Scientist: How does a nanobody grip a site made mostly of loops, where greasy side chains sit among exposed backbone groups and acidic residues? The target is a class III extradiol ring-cleavage dioxygenase subunit B domain-containing protein from Bacillota.

Target sequence: MKMPSLFLAHGAPLLAIERNQYTEALKQLGEELPRPRAILIFSAHWESRVQAVGTTKLNATIHDFGGFPRELYEIQYPAKGDPALAAEALRIFAENNIPATAEPVRGLDHGAWVVLRMMYPEADIPVVSLSVNPQLSAEEQYAIGKALQAFREDGVLIIGSGGTVHNFAYMSMRSDTEEGDEWAVAFEEWLRDRIEAWDLESLFRYDTLAPYARQAVPLHGSEHFVPLLYAMGAADEDRTAAREHISFRYGSLSHVIWKFGAK

Starting nanobody, numbered sequentially rather than by an antibody scheme: QVQLVESGGGLVRPGGSLRLSCAASGSTSGIALRGWYRQAPGKQRELVARISSVGIIDYADSVKGRFTISRDNAKNAVYLQMNSLKPEDTAVYYCNAMAGPRGFYFYWGQGTQVTVSS

Here is the predicted structure of the unmutated complex.
Amino acid sequence: MKMPSLFLAHGAPLLAIERNQYTEALKQLGEELPRPRAILIFSAHWESRVQAVGTTKLNATIHDFGGFPRELYEIQYPAKGDPALAAEALRIFAENNIPATAEPVRGLDHGAWVVLRMMYPEADIPVVSLSVNPQLSAEEQYAIGKALQAFREDGVLIIGSGGTVHNFAYMSMRSDTEEGDEWAVAFEEWLRDRIEAWDLESLFRYDTLAPYARQAVPLHGSEHFVPLLYAMGAADEDRTAAREHISFRYGSLSHVIWKFGAK
Amino acid sequence: QVQLVESGGGLVRPGGSLRLSCAASGSTSGIALRGWYRQAPGKQRELVARISSVGIIDYADSVKGRFTISRDNAKNAVYLQMNSLKPEDTAVYYCNAMAGPRGFYFYWGQGTQVTVSS
């Protein structure tokens, strides 16, 4: 079964205990997709200068945030790993001249388990997590996803988890609306047009070409944007895109679902 | 890694004023939001006011026009000027900071009691 690749905004940690249109969209996405054999997920919250691949058989749940309600720290997402899939990913990276290393202990941070908990609440699909290196060029980021695209033919769901507008300095108190501020909407619509056209030249230069780029993706904050490029790279043979959901939280924090490479 | 210390609470008559202060120390360079929350007995903690690092300010509807949040970046301090105080403003007031964009750490002060009573 050929799977799509996805880009998923994972929002703020509080998303894990909220009920809104976005959490419902994630739940519905998990119900409607063909069931994957395994999941490869890049998390914006796992930064590494060398591409790392989780090789553990059992994923611990990492509560990589602080000062939130106790309820968040009680959440567990005990999805098994897949050491054979992780080993194959490492081999493929080596074959494509992408330096990579095994990570035998680290489990799932909230960038991974928040969205997966909504899509697959039973935690019964094996998950291999992958790191992000925001220091790499956009072209190199895309190539990392491209190296993995053949896994989609083998029932593997490839997910980039991050956020396209992700700057809490621009949060506002808008508790009763999921509409975005005009600047955040403008950035997301610029992205939509280029993603749907597969305009890689423009997308790789979003930081100079897109309206409000630095407001949406602050300097030193690109780790949340980069997983979009992994997801697109994993669908390089298809070059088709659908924005399955868009909404906003706190005026500007975007909640977006992009599906690539499947009908 | 961020410590917050509140001051300025106390007892005041209806119609009076108080100014709360919150000093931040420690690893403060990543703070994206600072604010004030309050919790009355038997009620949930609620947002009162917050100010972002880029100057965006939000107020709860119940305090708009009476309370003013401000900051002093040189002192790493945030203030809440509370005017025209009402008995329903009685609560423990908590200073708050949230660090971003990479790590989400939500820091709280110990709280300062504000009591509005005749």

Colleague: It has to match both shape and polarity. The starting design lays CDR2 along the target's Ala169 to Met173, while CDR3 meets target residues 65 to 68, Phe168, Glu47 and Glu223. All structures and binding changes here are computed, with no measurement to confirm them.

Scientist: Take lysine in place of Arg50 with proline in place of Ser53, both in CDR2. The arginine grazes the target's Met171, Ser172 and Met173, and the serine grazes its Ala169.

Colleague: That mutant is predicted to bind more weakly, so the starting design remains the current lead. It has no reliable pose. Proline might strain the loop, but either mutation could be responsible.

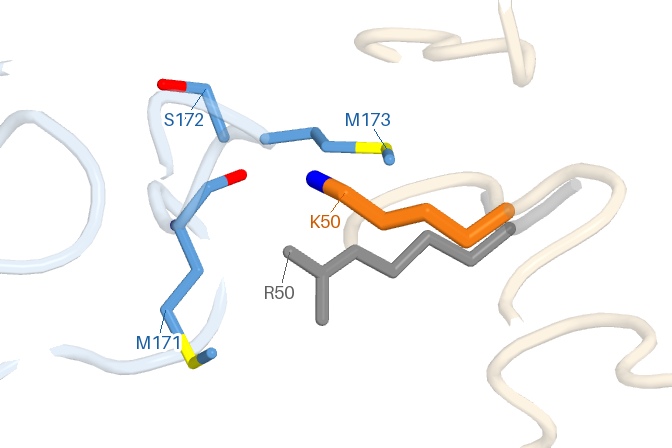
Lysine in place of Arg50, overlaid on the lead's pose near target Met171, Ser172 and Met173, with the old side chain gray, the new one orange and target residues blue. The close-ups each come from a single predicted structure, whose polar contacts are dashed; the discussion ignores those that don't recur across predictions.

Scientist: What about only glutamine in place of Ser53, at that light contact with the target's Ala169?

Colleague: Predicted binding is about the same, and the serine stays. Glutamine also just brushes Ala169, suggesting that its extra length finds nothing to hold.

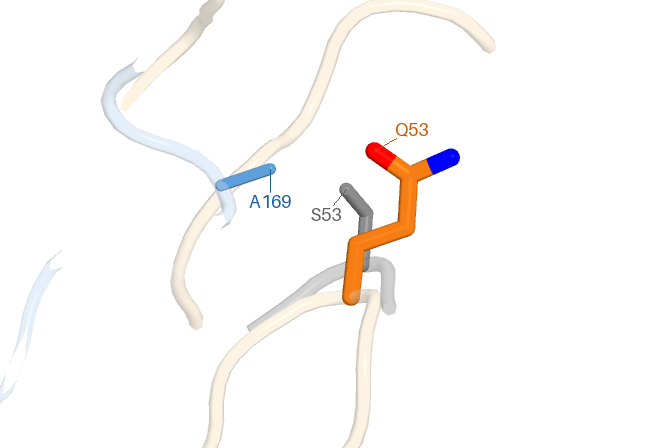
Glutamine in place of Ser53, beside target Ala169.

Scientist: And lysine in place of Tyr59, a CDR2 residue with no lasting target contact?

Colleague: The mutant is expected to bind about as well as the current lead, which is unchanged. Lysine makes no lasting contact either, which probably explains it, though the binder's Arg102 shifts its contacts around the target's His45 and His224.

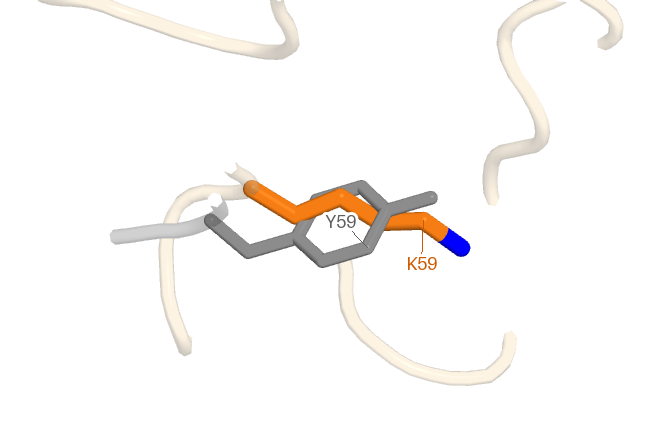
Lysine in place of Tyr59, with no target residue close enough to draw.

Scientist: In CDR1, Leu33 lightly touches the target's Phe168 and Met171. What does phenylalanine in place of Leu33 do?

Colleague: This mutant is predicted to bind more tightly and becomes the current lead. The ring only skims Phe168, while the binder's Met98 loses contact with target Met171, and its Arg102 no longer rests against target Glu47. The contacts don't explain the gain.

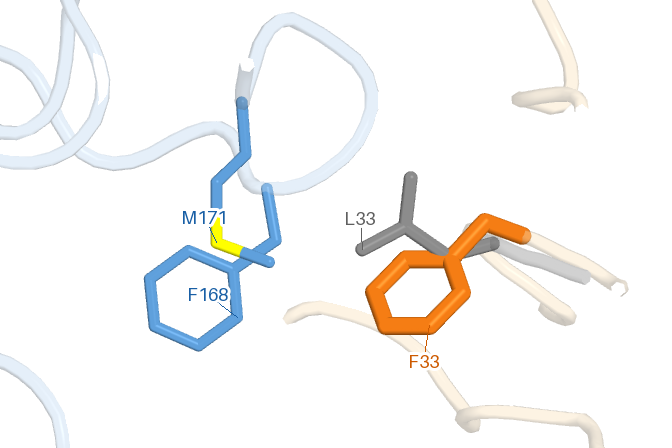
Phenylalanine in place of Leu33, near target Phe168 and Met171.

Scientist: In CDR3, Phe106 lies against the target's Gly67 and Phe68, and its backbone hydrogen-bonds to that of Gly66. Suppose we have threonine in place of Phe106.

Colleague: Weaker binding is predicted, so phenylalanine stays. Threonine keeps the backbone bond and adds a hydrogen bond to Gly66, but loses the packing against Gly67 and Phe68. That nonpolar contact seems worth more than the added bond.

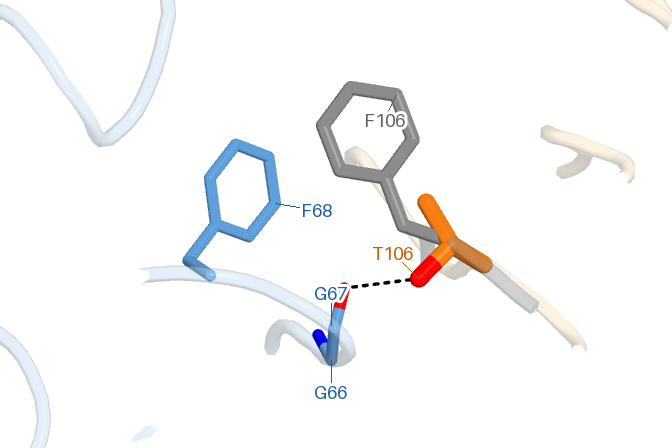
Threonine in place of Phe106, beside target Gly66, Gly67 and Phe68.

Scientist: Consider aspartate in place of Phe106, at that same patch, plus arginine in place of Ile57, a CDR2 residue that grazes the target's Arg174.

Colleague: The pair is predicted to bind much more weakly and is dropped. No dependable pose emerges. Aspartate could be costly to bury beside Phe68, and the new arginine could repel Arg174, but their effects can't be separated.

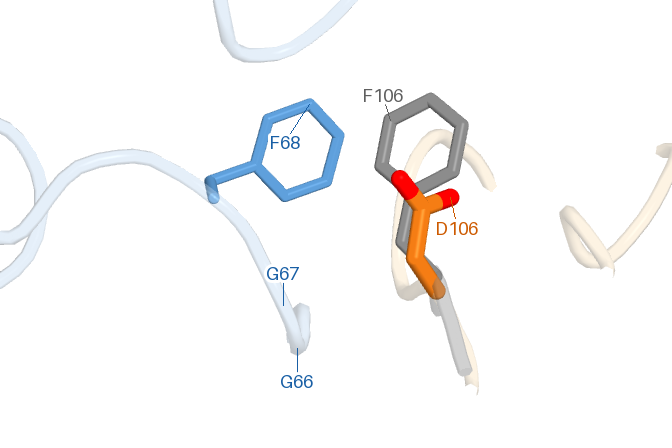
Aspartate in place of Phe106, overlaid on the lead's pose near target Gly66, Gly67 and Phe68.

Scientist: The binder's Ser52 nestles against the target's Ala169 and hydrogen-bonds to its backbone. How about proline in place of Ser52?

Colleague: Predicted binding falls sharply, and the serine is retained. The mutant's placement is uncertain, but proline has no hydrogen-bond donor and restricts the backbone, so it plausibly disrupts this close fit.

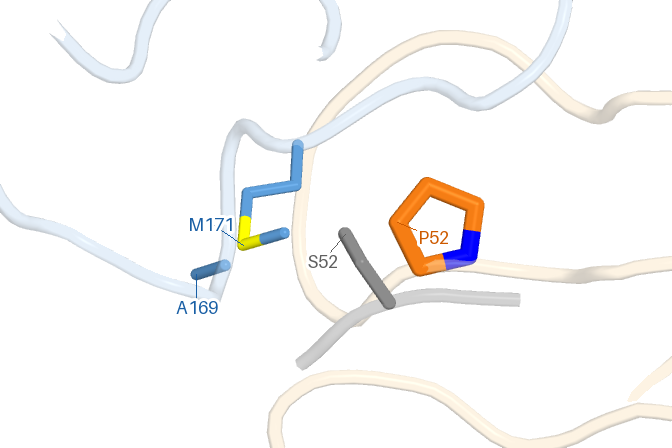
Proline in place of Ser52, near target Ala169 and Met171.

Scientist: Next is glutamine in place of Ala32 with isoleucine in place of Phe104. Both old residues contact the target's Phe168. Phe104, in CDR3, also reaches its Ala12, Pro13 and Phe68 and pairs backbones with Gly66.

Colleague: Together they are predicted to bind more tightly, and both enter the current lead. Gln32 keeps Phe168 and adds a hydrogen bond to the backbone of target Ala169. Ile104 keeps the old contacts except Ala12, and the binder's Arg102 gains contacts with target Glu47 and Glu223. Any of these could help, so neither mutation gets sole credit.

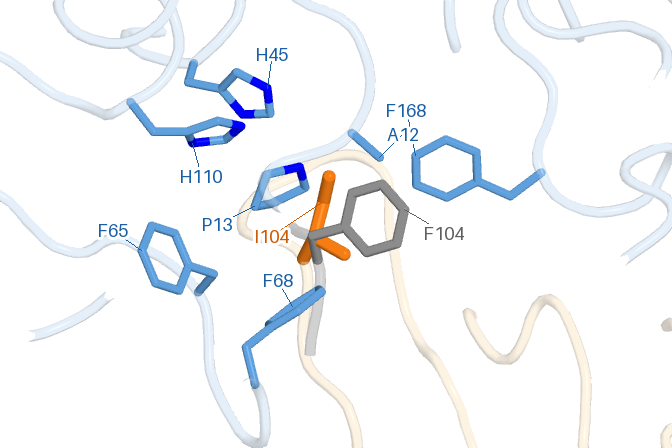
Isoleucine in place of Phe104, among target residues including Ala12, Pro13, Phe68 and Phe168.

Scientist: What of serine in place of Gln32, which holds the target's Phe168 and Ala169, with serine in place of Val54, which leans on its Ala169 and Tyr170?

Colleague: Much weaker binding is predicted, and the current lead stands. There is no trustworthy pose to inspect. Serine is probably too short to replace the glutamine and too polar to replace the valine, though one loss alone might suffice.

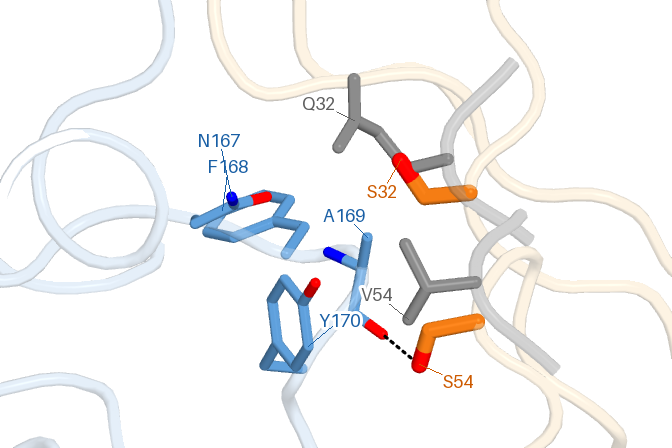
Serine in place of both Gln32 and Val54, near target Phe168, Ala169 and Tyr170.

Scientist: Then valine in place of Phe33, with isoleucine in place of Arg50? Phe33 skims the target's Phe168, and Arg50 now rests on its Met173.

Colleague: This mutant is predicted to bind more weakly and isn't kept. Val33 contacts target Met171 and Ile50 still meets Met173, while the binder's Arg102 loses a hydrogen bond to the backbone of target His220. That distant loss may matter, but the local contacts offer no clear explanation.

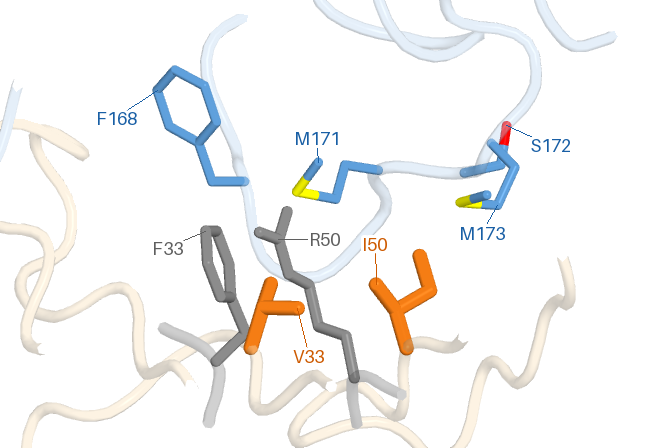
Valine in place of Phe33 and isoleucine in place of Arg50, near target Phe168, Met171 and Met173.

Scientist: In CDR3, Tyr105 sits against the target's Phe65 and Gly66, and Phe106 covers its Gly67 and Phe68. What happens with arginine in place of Tyr105 and glutamate in place of Phe106?

Colleague: The prediction is far weaker binding, so both rings stay. The mutant can't be placed with confidence. Charged groups would probably give up water here with little in return, although the pair doesn't show which costs more.

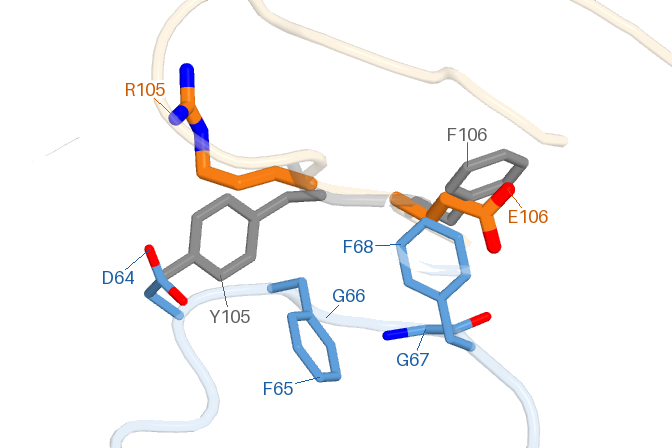
Arginine in place of Tyr105 and glutamate in place of Phe106, overlaid on the lead's pose near target Phe65 to Phe68.

Scientist: Ile56 in CDR2 presses against the target's Tyr170. What about threonine in place of Ile56?

Colleague: It is predicted to bind much more weakly, leaving the current lead as it is. Threonine only brushes Ala169 and Tyr170. It branches like isoleucine but is shorter and more polar, which suggests that the tyrosine ring needs a substantial hydrocarbon partner.

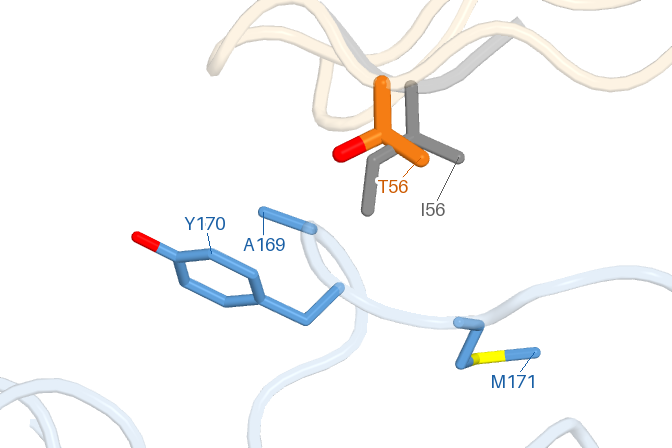
Threonine in place of Ile56, near target Ala169, Tyr170 and Met171.

Scientist: Take lysine in place of Val54 with asparagine in place of Arg102. The valine contacts the target's Ala169 and Tyr170. The arginine forms salt bridges with its Glu47 and Glu223 and bonds to the His220 backbone.

Colleague: Predicted affinity drops steeply, and neither is adopted. The pose is unresolved. Neutral asparagine can't form those salt bridges, and lysine brings charge to a nonpolar contact, so either could account for it.

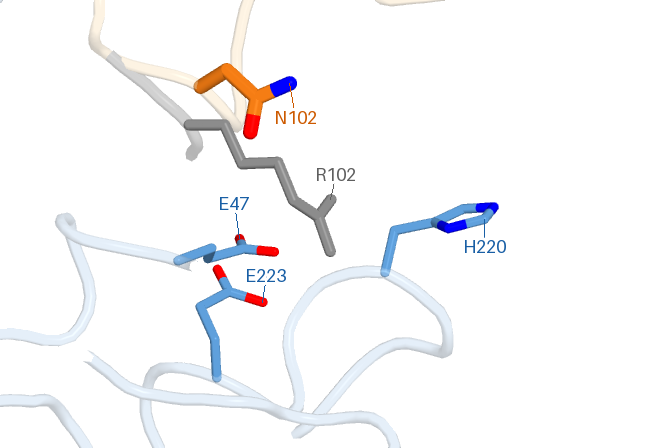
Asparagine in place of Arg102, near target Glu47, His220 and Glu223.

Scientist: How does histidine in place of Phe106 fare, where the phenyl ring meets the target's Gly67 and Phe68?

Colleague: That mutant is predicted to bind far more weakly and is set aside. It yields no convincing pose. Histidine is aromatic but considerably more polar, so a ring alone apparently doesn't satisfy this patch.

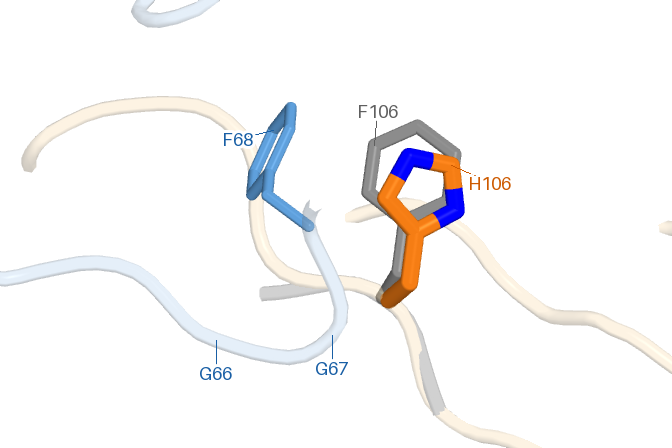
Histidine in place of Phe106, overlaid on the lead's pose near target Gly66, Gly67 and Phe68.

Scientist: And aspartate in place of Ser52, the residue hydrogen-bonded to the backbone of target Ala169?

Colleague: Binding is expected to be much weaker, so serine stays. No reliable pose is found. Like proline, charged aspartate can't donate a side-chain hydrogen bond, and both results fit a need for a small neutral donor.

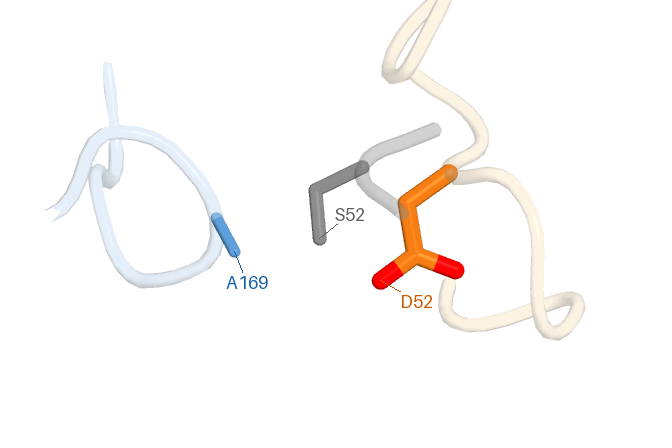
Aspartate in place of Ser52, beside target Ala169.

Scientist: What about leucine in place of Phe106, with its backbone bond to the target's Gly66 and its contact with Gly67 and Phe68?

Colleague: The mutant is predicted to bind much more tightly and becomes the current lead. Leucine preserves all those contacts. Elsewhere, the binder's Ile104 trades target Pro13 and Phe68 for Phe65, its Trp108 settles against target Gly67, and its Phe33 meets target Met171. Perhaps a smaller, still hydrophobic side chain lets the loops seat better.

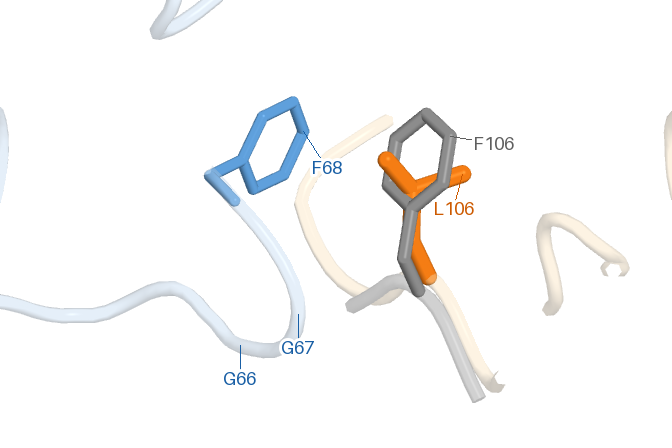
Leucine in place of Phe106, beside target Gly66, Gly67 and Phe68.

Scientist: And glutamine in place of Leu106, against the same target Gly66, Gly67 and Phe68?

Colleague: Far weaker binding is predicted, and leucine is kept. The mutant lacks a credible pose. Glutamine is similar in size but ends in an amide, so polarity is the likely problem, consistent with the other polar replacements here.

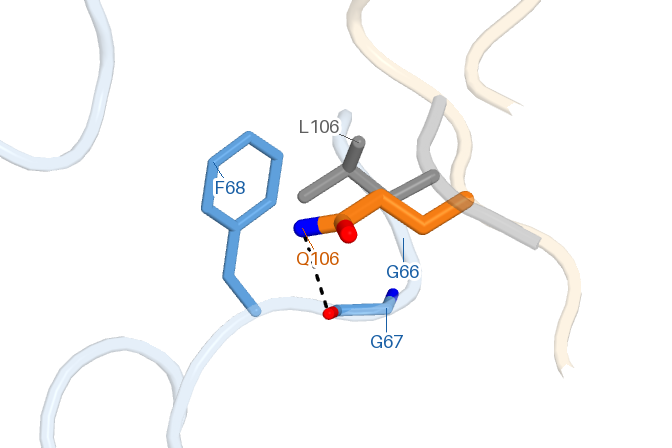
Glutamine in place of Leu106, near target Gly66, Gly67 and Phe68.

Scientist: Which design comes out best overall?

Colleague: The one carrying Gln32, Phe33, Ile104 and Leu106. It is predicted to bind much more tightly than the start, with a confidently modelled interface.

Final sequence: QVQLVESGGGLVRPGGSLRLSCAASGSTSGIQFRGWYRQAPGKQRELVARISSVGIIDYADSVKGRFTISRDNAKNAVYLQMNSLKPEDTAVYYCNAMAGPRGIYLYWGQGTQVTVSS

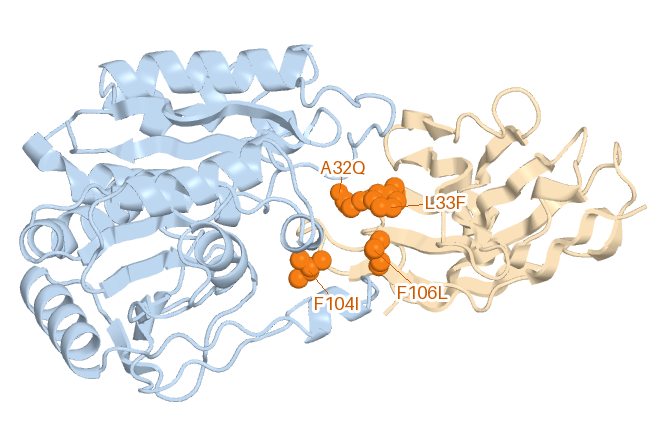
The final complex, with the target pale blue, the binder pale orange and side chains that differ from the start as orange spheres.

Scientist: So what does this target want from a binder?

Colleague: The predictions favor a CDR3 that pairs backbones with target Gly66 through binder positions 104 and 106, with hydrophobic side chains at both. Leucine does best of those tried at 106. In CDR2, they favor the small donor Ser52 against target Ala169, and the hydrocarbon of Ile56 against target Tyr170.

Gln32 and Phe33 are favored near the target's Phe168 and Met171, though the reasons are unclear, and the glutamine's hydrogen bond is absent from the final model. The binder's Val54, Tyr105 and Arg102 also look worth keeping, the arginine for its salt bridges to target Glu47 and Glu223, but each is only tested alongside another mutation.

Binder positions 53 and 59 tolerate glutamine and lysine, respectively, without predicted gain. The predictions argue against proline or aspartate at 52, threonine at 56, and polar or charged side chains at 106.